# Designing a minibinder for a bacterial DUF7660 domain

The surface in question, on a bacterial DUF7660 domain-containing protein, is a patch of aromatic and aliphatic side chains bordered by acidic ones. It spans helices, loops and the C-terminal tail of the sequence shown, and a 65-residue helical minibinder lies across it. All structures and binding effects here are predicted by computer, and none has been measured.

Target sequence: MNDYEKKFESLENISEREDFCSFVEALRHDLLNNRDQWENIALSDFLEAMQAWVEDMDGYYTSKGTEIPVQPSWRIFSEILMAARIYE

Starting binder: MKYRELIKEYIENPERAIERVEKIIKKHPDKEFAFKKIELALRTLSGLPREEIEELLEKIRKELQ

The predicted pose of the binder on its target:
């Protein structure tokens, strides 16, 4: 598994600002190489998906049995971006 | 129709929503990708017990085979 795949697949390891920057780099690489696995490619669609996910996301964390985020963090931001690729 | 709209419909009319989901997945050129999107919406919006969610996902997965 290459470095981009590791960063992309393990959001739990994201804690510091540098981790987030590396994730975003991996996310851009994923868009360039795996476009058919993205539903929301246009910037407007991606922003809409981000908004919709943030409005709905508590249900996701509840369904997973994990704590619902109260404050933003680099990890939560990365999770929002990951979901926005496909949330419709 | 957005997948989150389908999941909201499931809460009100489960049988109709399931029929629509199956139709969407059967027509989709990448069924595994469609399944992933349904799974995300279901886990996010359904409000159902975890066990019921897993049962629904298993039913849908069998339709993909």
């Amino acid at each position: 598994m290459n470095d981009y795949e590791k960063k992309f697949e393990s959001l739990e390891n994201i804690s510091e600002r540098e981790d987030f920057c590396s994730f975003v780099e991996a996310l851009r690489h994923d868009l360039l190489n795996n476009r058919d696995q993205w539903e929301n490619i246009a910037l407007s669609d991606f922003l809409e998906a981000m908004q919709a996910w943030v409005e709905d996301m508590d249900g996701y964390y509840t369904s997973k049995g994990t704590e619902i985020p109260v404050q933003p963090s680099w990890r939560i931001f990365s999770e929002i971006l990951m979901a926005a690729r496909i949330y419709e | 129709m957005k997948y989150r709209e389908l999941i909201k419909e499931y809460i009100e009319n489960p049988e109709r929503a399931i029929e629509r989901v199956e139709k969407i997945i059967k027509k989709h050129p990448d069924k595994e990708f469609a399944f992933k999107k349904i799974e995300l919406a279901l886990r996010t919006l359904s409000g159902l017990p975890r066990e019921e969610i897993e049962e629904l996902l298993e039913k849908i997965r069998k339709e993909l085979q």

Each mutant is built on the current lead, the best design so far, and compared with it.

## Helix 3 and its neighbours

What happens when Y3I, K37S and L45V are made together? In the starting binder, Y3 on helix 1 rests against target E88, while on helix 3, K37 forms salt bridges with target E39 and E88, and L45 meets target D56.

The mutant scores above the start and becomes the current lead. The binder shifts: I3 makes a backbone hydrogen bond to target E88, S37 hydrogen-bonds to target R85, and V45 grazes target Y87. No single change can claim the gain.

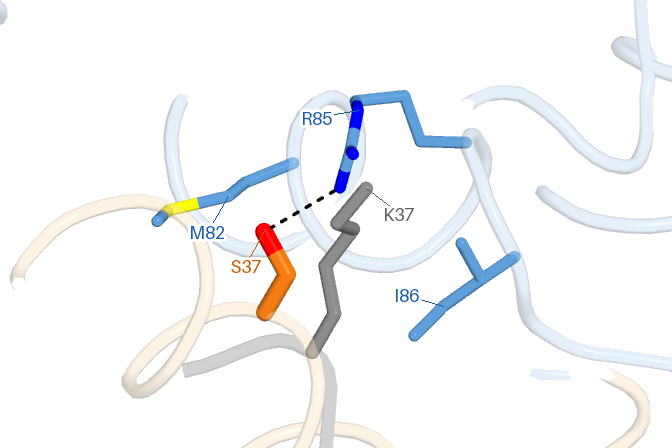
K37S near target M82, R85 and I86, with the old binder laid onto the new pose; the old side chain is gray, the new one orange and target residues blue. Only one of the repeated predictions is pictured each time, with dashes for its possible hydrogen bonds; only those that persist from model to model count as bonds in the text.

What does reversing a charge on helix 3 with R43E do? The arginine lies against target Y60, S63 and K64, hydrogen-bonding to S63.

This mutant comes out behind in the prediction and is dropped. E43 keeps the Y60 contact and forms a salt bridge with target K64, which apparently does not repay the lost bonds to S63.

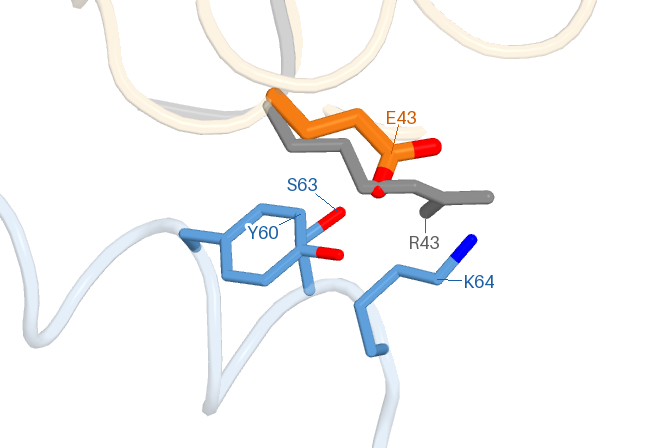
R43E beside target Y60, S63 and K64.

What about adding large aromatics, with F33W, L40W and R50Y? Binder F33 touches target F8, L27, M82 and R85; L40 meets target W53, Y60, E79 and M82; and R50, on helix 4, bonds to the backbone of target T62 and S63.

The result is a far poorer predicted binder that cannot be placed reliably on the target. Crowding by the tryptophans is one possible cause.

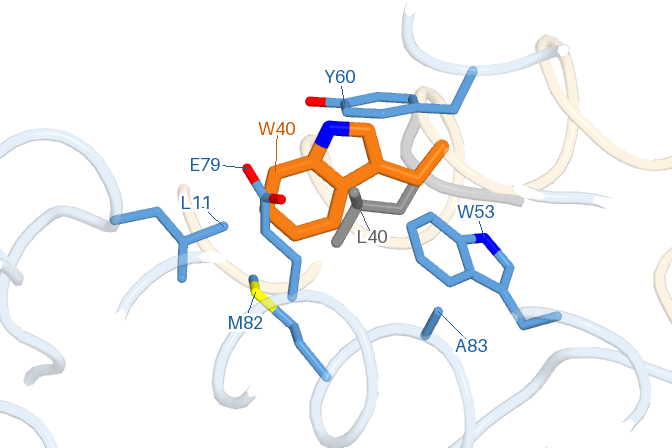
L40W laid onto the earlier pose, among target L11, W53, Y60, E79, M82 and A83.

How does F33I fare alone, replacing the ring that sits against target F8 and M82?

It scores far below the lead, with no dependable binding position. Isoleucine is also hydrophobic, so the shape and reach of phenylalanine probably matter.

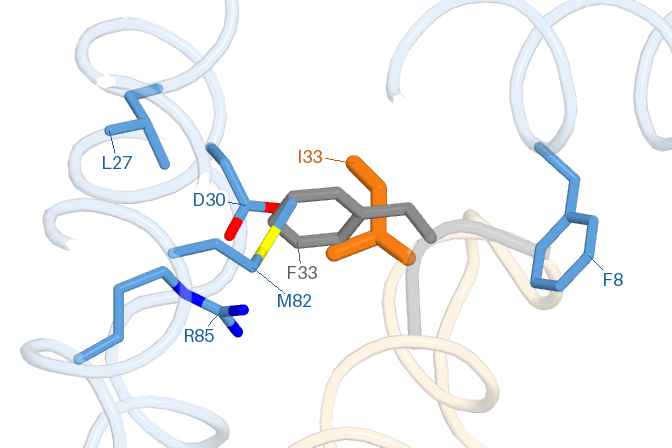
F33I with target F8, L27, D30, M82 and R85.

## The binder's N-terminus and the two ends of helix 3

What is the effect of M1N? The binder's first residue makes a backbone hydrogen bond to target E39.

The mutant falls far behind in the prediction, and its placement is uncertain. That backbone contact does not explain so large an effect.

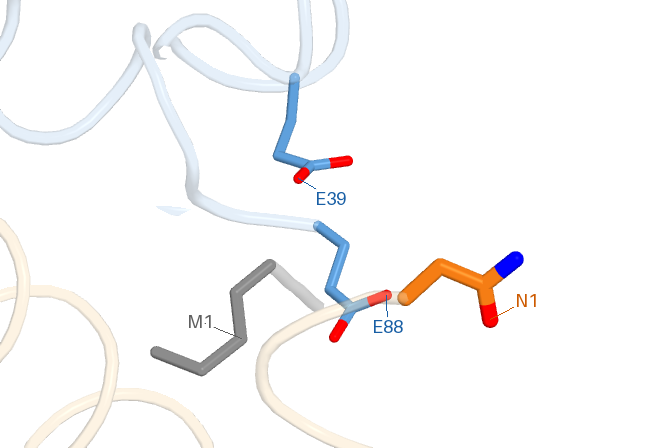
Binder M1N laid onto the earlier pose, near target E39 and E88.

How do R43T and T44F do as a pair? Binder R43 bonds to target S63, while T44 hydrogen-bonds to target W53 and nestles against D56 and Y87.

They score far below the lead, and no clear binding position emerges. Threonine may be too short to reach S63, or the ring too large for the space by W53.

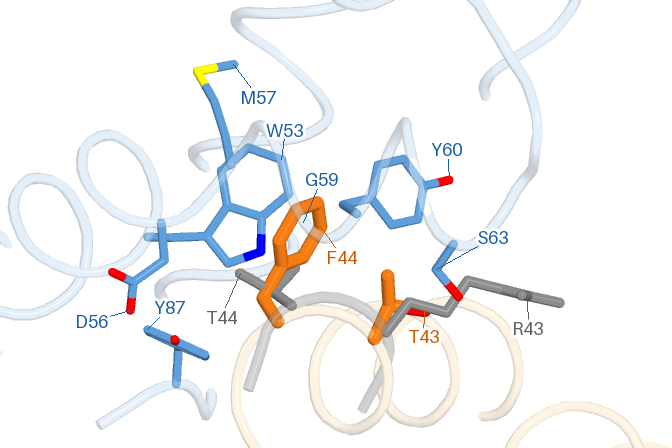
T44F and R43T laid onto the earlier pose, near target W53, D56, Y60, S63 and Y87.

What does lengthening a loop side chain with D30E do? The binder's aspartate hydrogen-bonds to the backbone of target F8.

This is a much poorer predicted binder, without a settled pose. The charge is the same, so the extra length may be hard to accommodate.

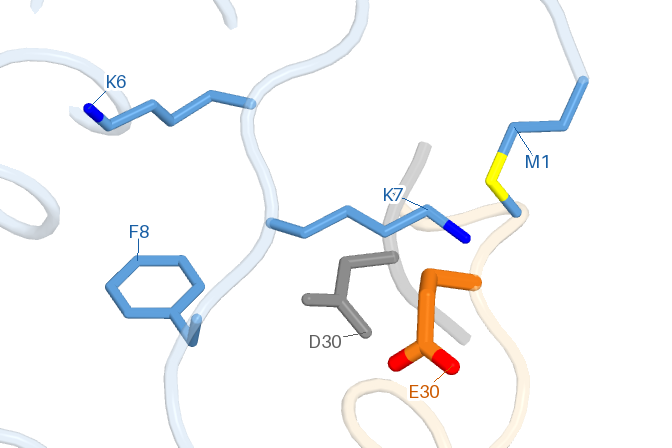
Binder D30E laid onto the earlier pose, near target M1, K6, K7 and F8.

And D30N, which keeps the size of that F8-bonding aspartate and removes its charge?

The prediction is about level, so the lead stays. N30 only brushes target E5 and F8, while binder F33 and L40 pick up contacts with target D30 and A83, respectively. Length seems to count for more than charge here.

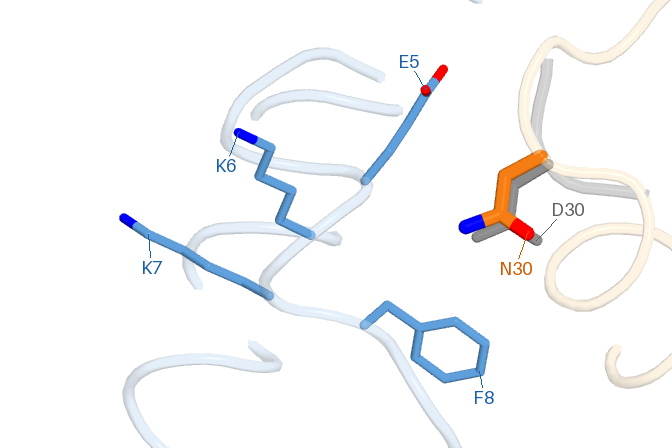
Binder D30N beside target E5, K6, K7 and F8.

## Around the target's tail

How does I3K fare on helix 1? The isoleucine makes a backbone hydrogen bond to target E88.

It comes out far behind in the prediction and cannot be positioned with confidence. Although lysine could pair with glutamate, this spot appears to prefer a more hydrophobic side chain.

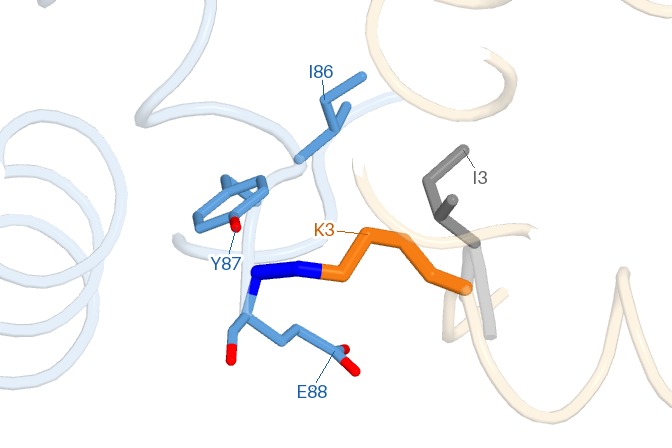
I3K next to target I86, Y87 and E88.

What about I3Y together with I53M? Binder I3 has that bond to target E88, and I53, on helix 4, has no consistent target contact.

This mutant scores far above the lead and replaces it. Y3 lies against target I86, and M53 grazes target S63. Binder R4 also gains a salt bridge with target D56, and S46 a hydrogen bond to the backbone of target G59. These added contacts may explain the gain, but either change could be responsible.

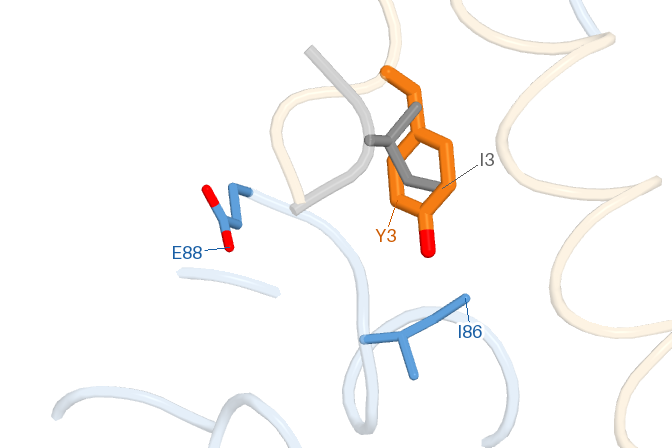
I3Y beside target I86 and E88.

What does V45M do, where the binder's valine rests on target Y87?

It gives a far poorer predicted binder. M45 still meets Y87, but the R4 salt bridge and S46 hydrogen bond disappear, so the longer side chain may nudge the binder out of place.

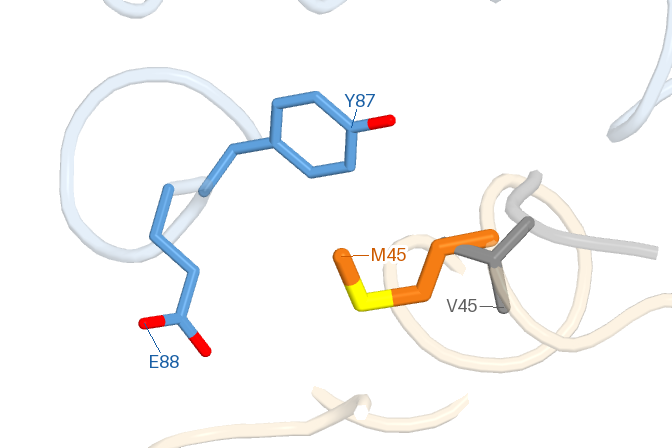
V45M near target Y87 and E88.

## The hydrophobic face of helix 3

What if F33I and L40F move the aromatic ring along the helix? In the current lead, F33 touches target F8, F23, M82 and R85, and L40 touches target W53, Y60, E79 and A83.

The pair scores far below the lead and has no reliable placement. A ring at 40 apparently cannot stand in for one at 33.

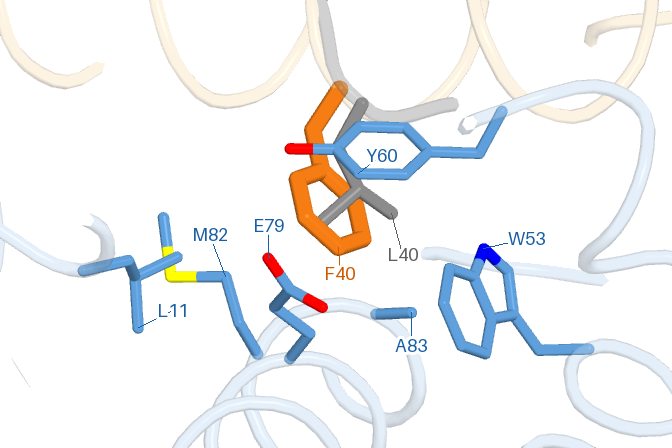
L40F among target L11, W53, Y60, E79, M82 and A83.

How about smaller residues facing those same two patches, F33V and L40P?

This mutant lands far behind in the prediction and adopts a different pose. V33 makes no lasting contact, and P40 meets target Y4 and I86. Lost hydrophobic bulk and proline's tendency to disrupt helices could both contribute.

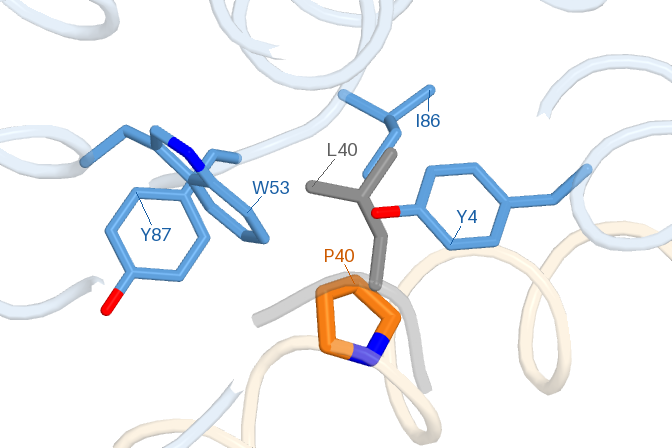
L40P with target Y4, W53, I86 and Y87, the old binder laid onto the new pose.

What does L40F do alone, in place of the leucine against target W53 and Y60?

It is a much poorer predicted binder. F40 keeps leucine's partners and adds target L11 and M82, but binder D30 loses its bond to target F8. Touching more need not mean fitting better, and the ring is probably too bulky.

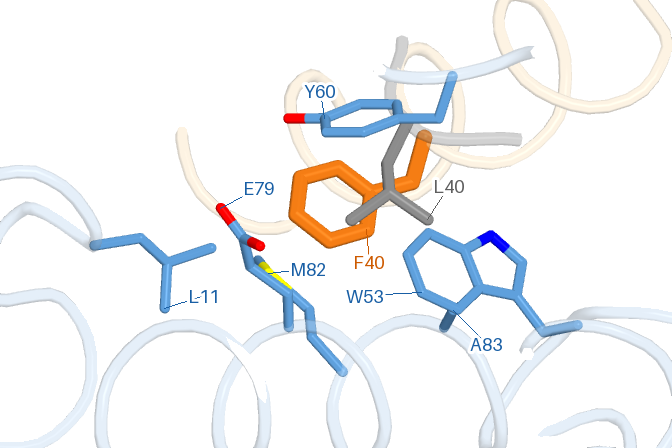
L40F surrounded by target L11, W53, Y60, E79, M82 and A83.

## Polar contacts and neighbours on helices 2 and 3

What comes of combining F33I, S37K and T44S? Binder F33 sits by target F8 and M82, S37 bonds to target R85, and T44 to target W53.

The combination scores below the lead. In a shifted pose, I33 touches target Q37, K37 forms salt bridges with target E39 and E88, and S44 bonds to target Y87. The loss is milder than in the other F33I mutants, perhaps because the salt bridges partly compensate.

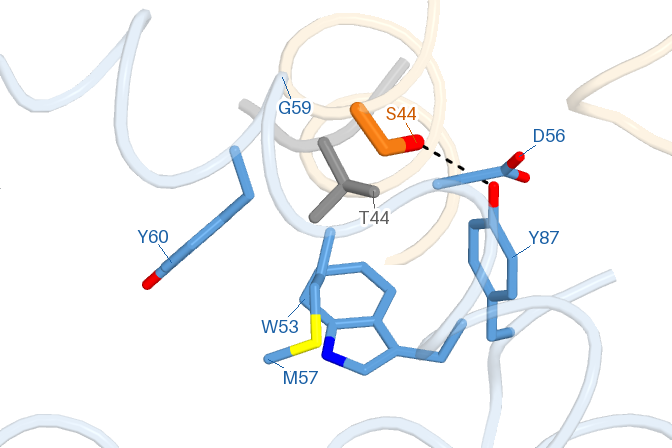
T44S among target W53, D56, Y60 and Y87.

How does K27L fare on helix 2, where the lysine only skims target Q37?

The prediction puts it far behind. L27 has no steady partner on the target, and binder S46 loses its bond to target G59. The local contacts do not explain a drop this large.

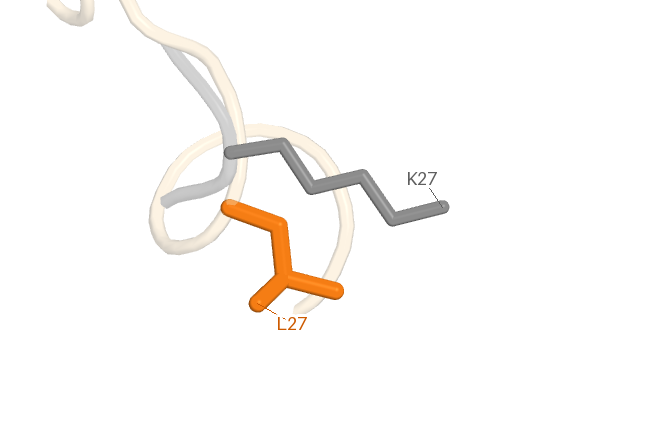
Binder K27L, with the old binder laid onto the new pose and no target residue close enough to draw.

What about F33I and L40F with T44N? Binder F33 rests by target F8 and M82, L40 by W53 and Y60, and T44 bonds to W53.

This mutant scores far below the lead, with its position unresolved. F33I and L40F have each fared badly alone, so it says little about asparagine.

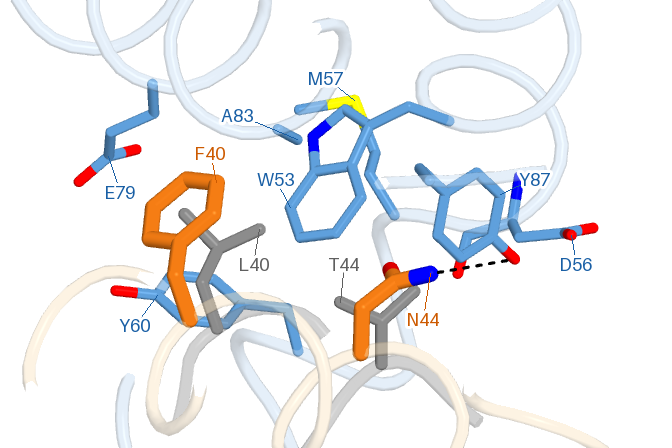
L40F and T44N near target W53, D56, Y60, A83 and Y87.

What does S37K do by itself, replacing the serine that bonds to target R85?

It is a better predicted binder and becomes the current lead. The pose shifts, K37 forms salt bridges with target E39 and E88, and the backbone of binder Y3 pairs with that of E88. A positive charge between two glutamates seems to outweigh the loss of R4's salt bridge to target D56.

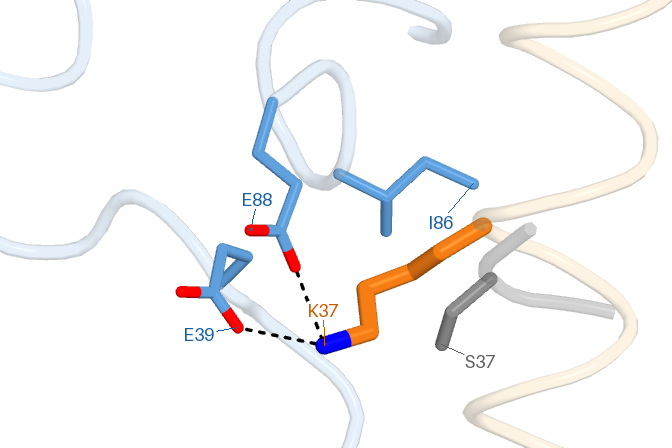
S37K with target E39, I86 and E88, the old binder laid onto the new pose.

And A41K, one helical turn along? The alanine lightly touches target Y87 and E88.

It comes out far behind in the prediction, with no trustworthy pose. Despite the acid nearby, there may be too little room for lysine.

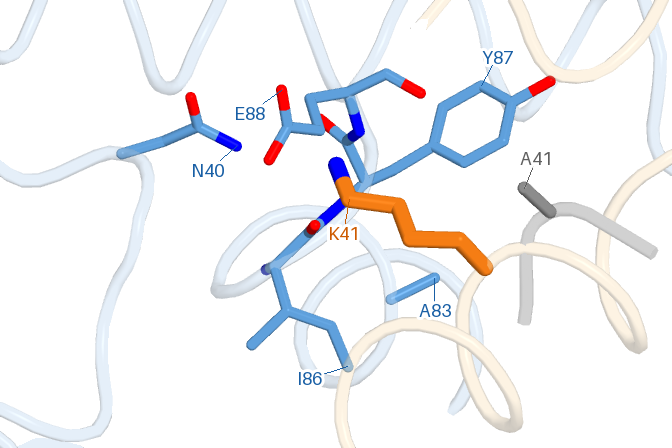
A41K laid onto the earlier pose, near target N40, A83, I86, Y87 and E88.

## What this target wants from a binder

The best design is the lead carrying S37K, a far better predicted binder than the start, with a confidently modelled interface. Positions 3 and 37 have returned to their original residues, so only L45V and I53M separate it from the start.

Final binder: MKYRELIKEYIENPERAIERVEKIIKKHPDKEFAFKKIELALRTVSGLPREEMEELLEKIRKELQ

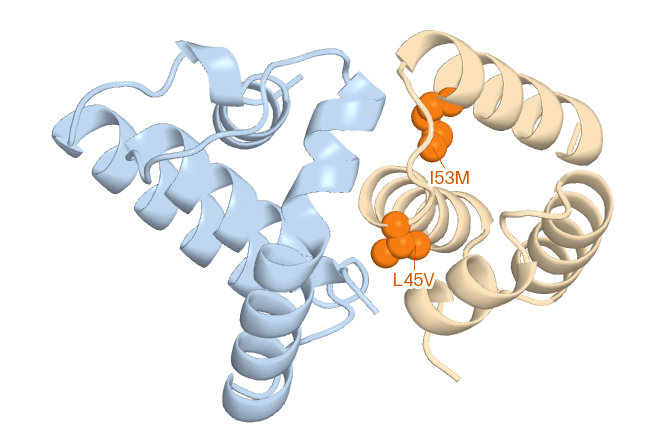
The final complex, with the target pale blue, the binder pale orange and the side chains that differ from the start as orange spheres.

The predictions favor a closely fitted helix 3. That means phenylalanine at 33, against target W38 and I86 in the final pose; leucine at 40, against target Y60, A83, I86 and Y87; and threonine at 44, bonding to target W53, though that position was never varied alone. Positions 41 and 45 suit compact alanine and valine.

Around this core, they favor lysine at 37 for target E39 and E88, arginine at 43 for target S63, and a short aspartate or asparagine at 30. Tyrosine at 3 and arginine at 4 hold the target's tail, while methionine at 53 reaches target S63.

The predictions argue against extra bulk at 30, 40, 41 or 45, a smaller residue at 33, lysine at 3 and glutamate at 43. They also favor keeping binder M1 and K27, whose importance the contacts leave unexplained.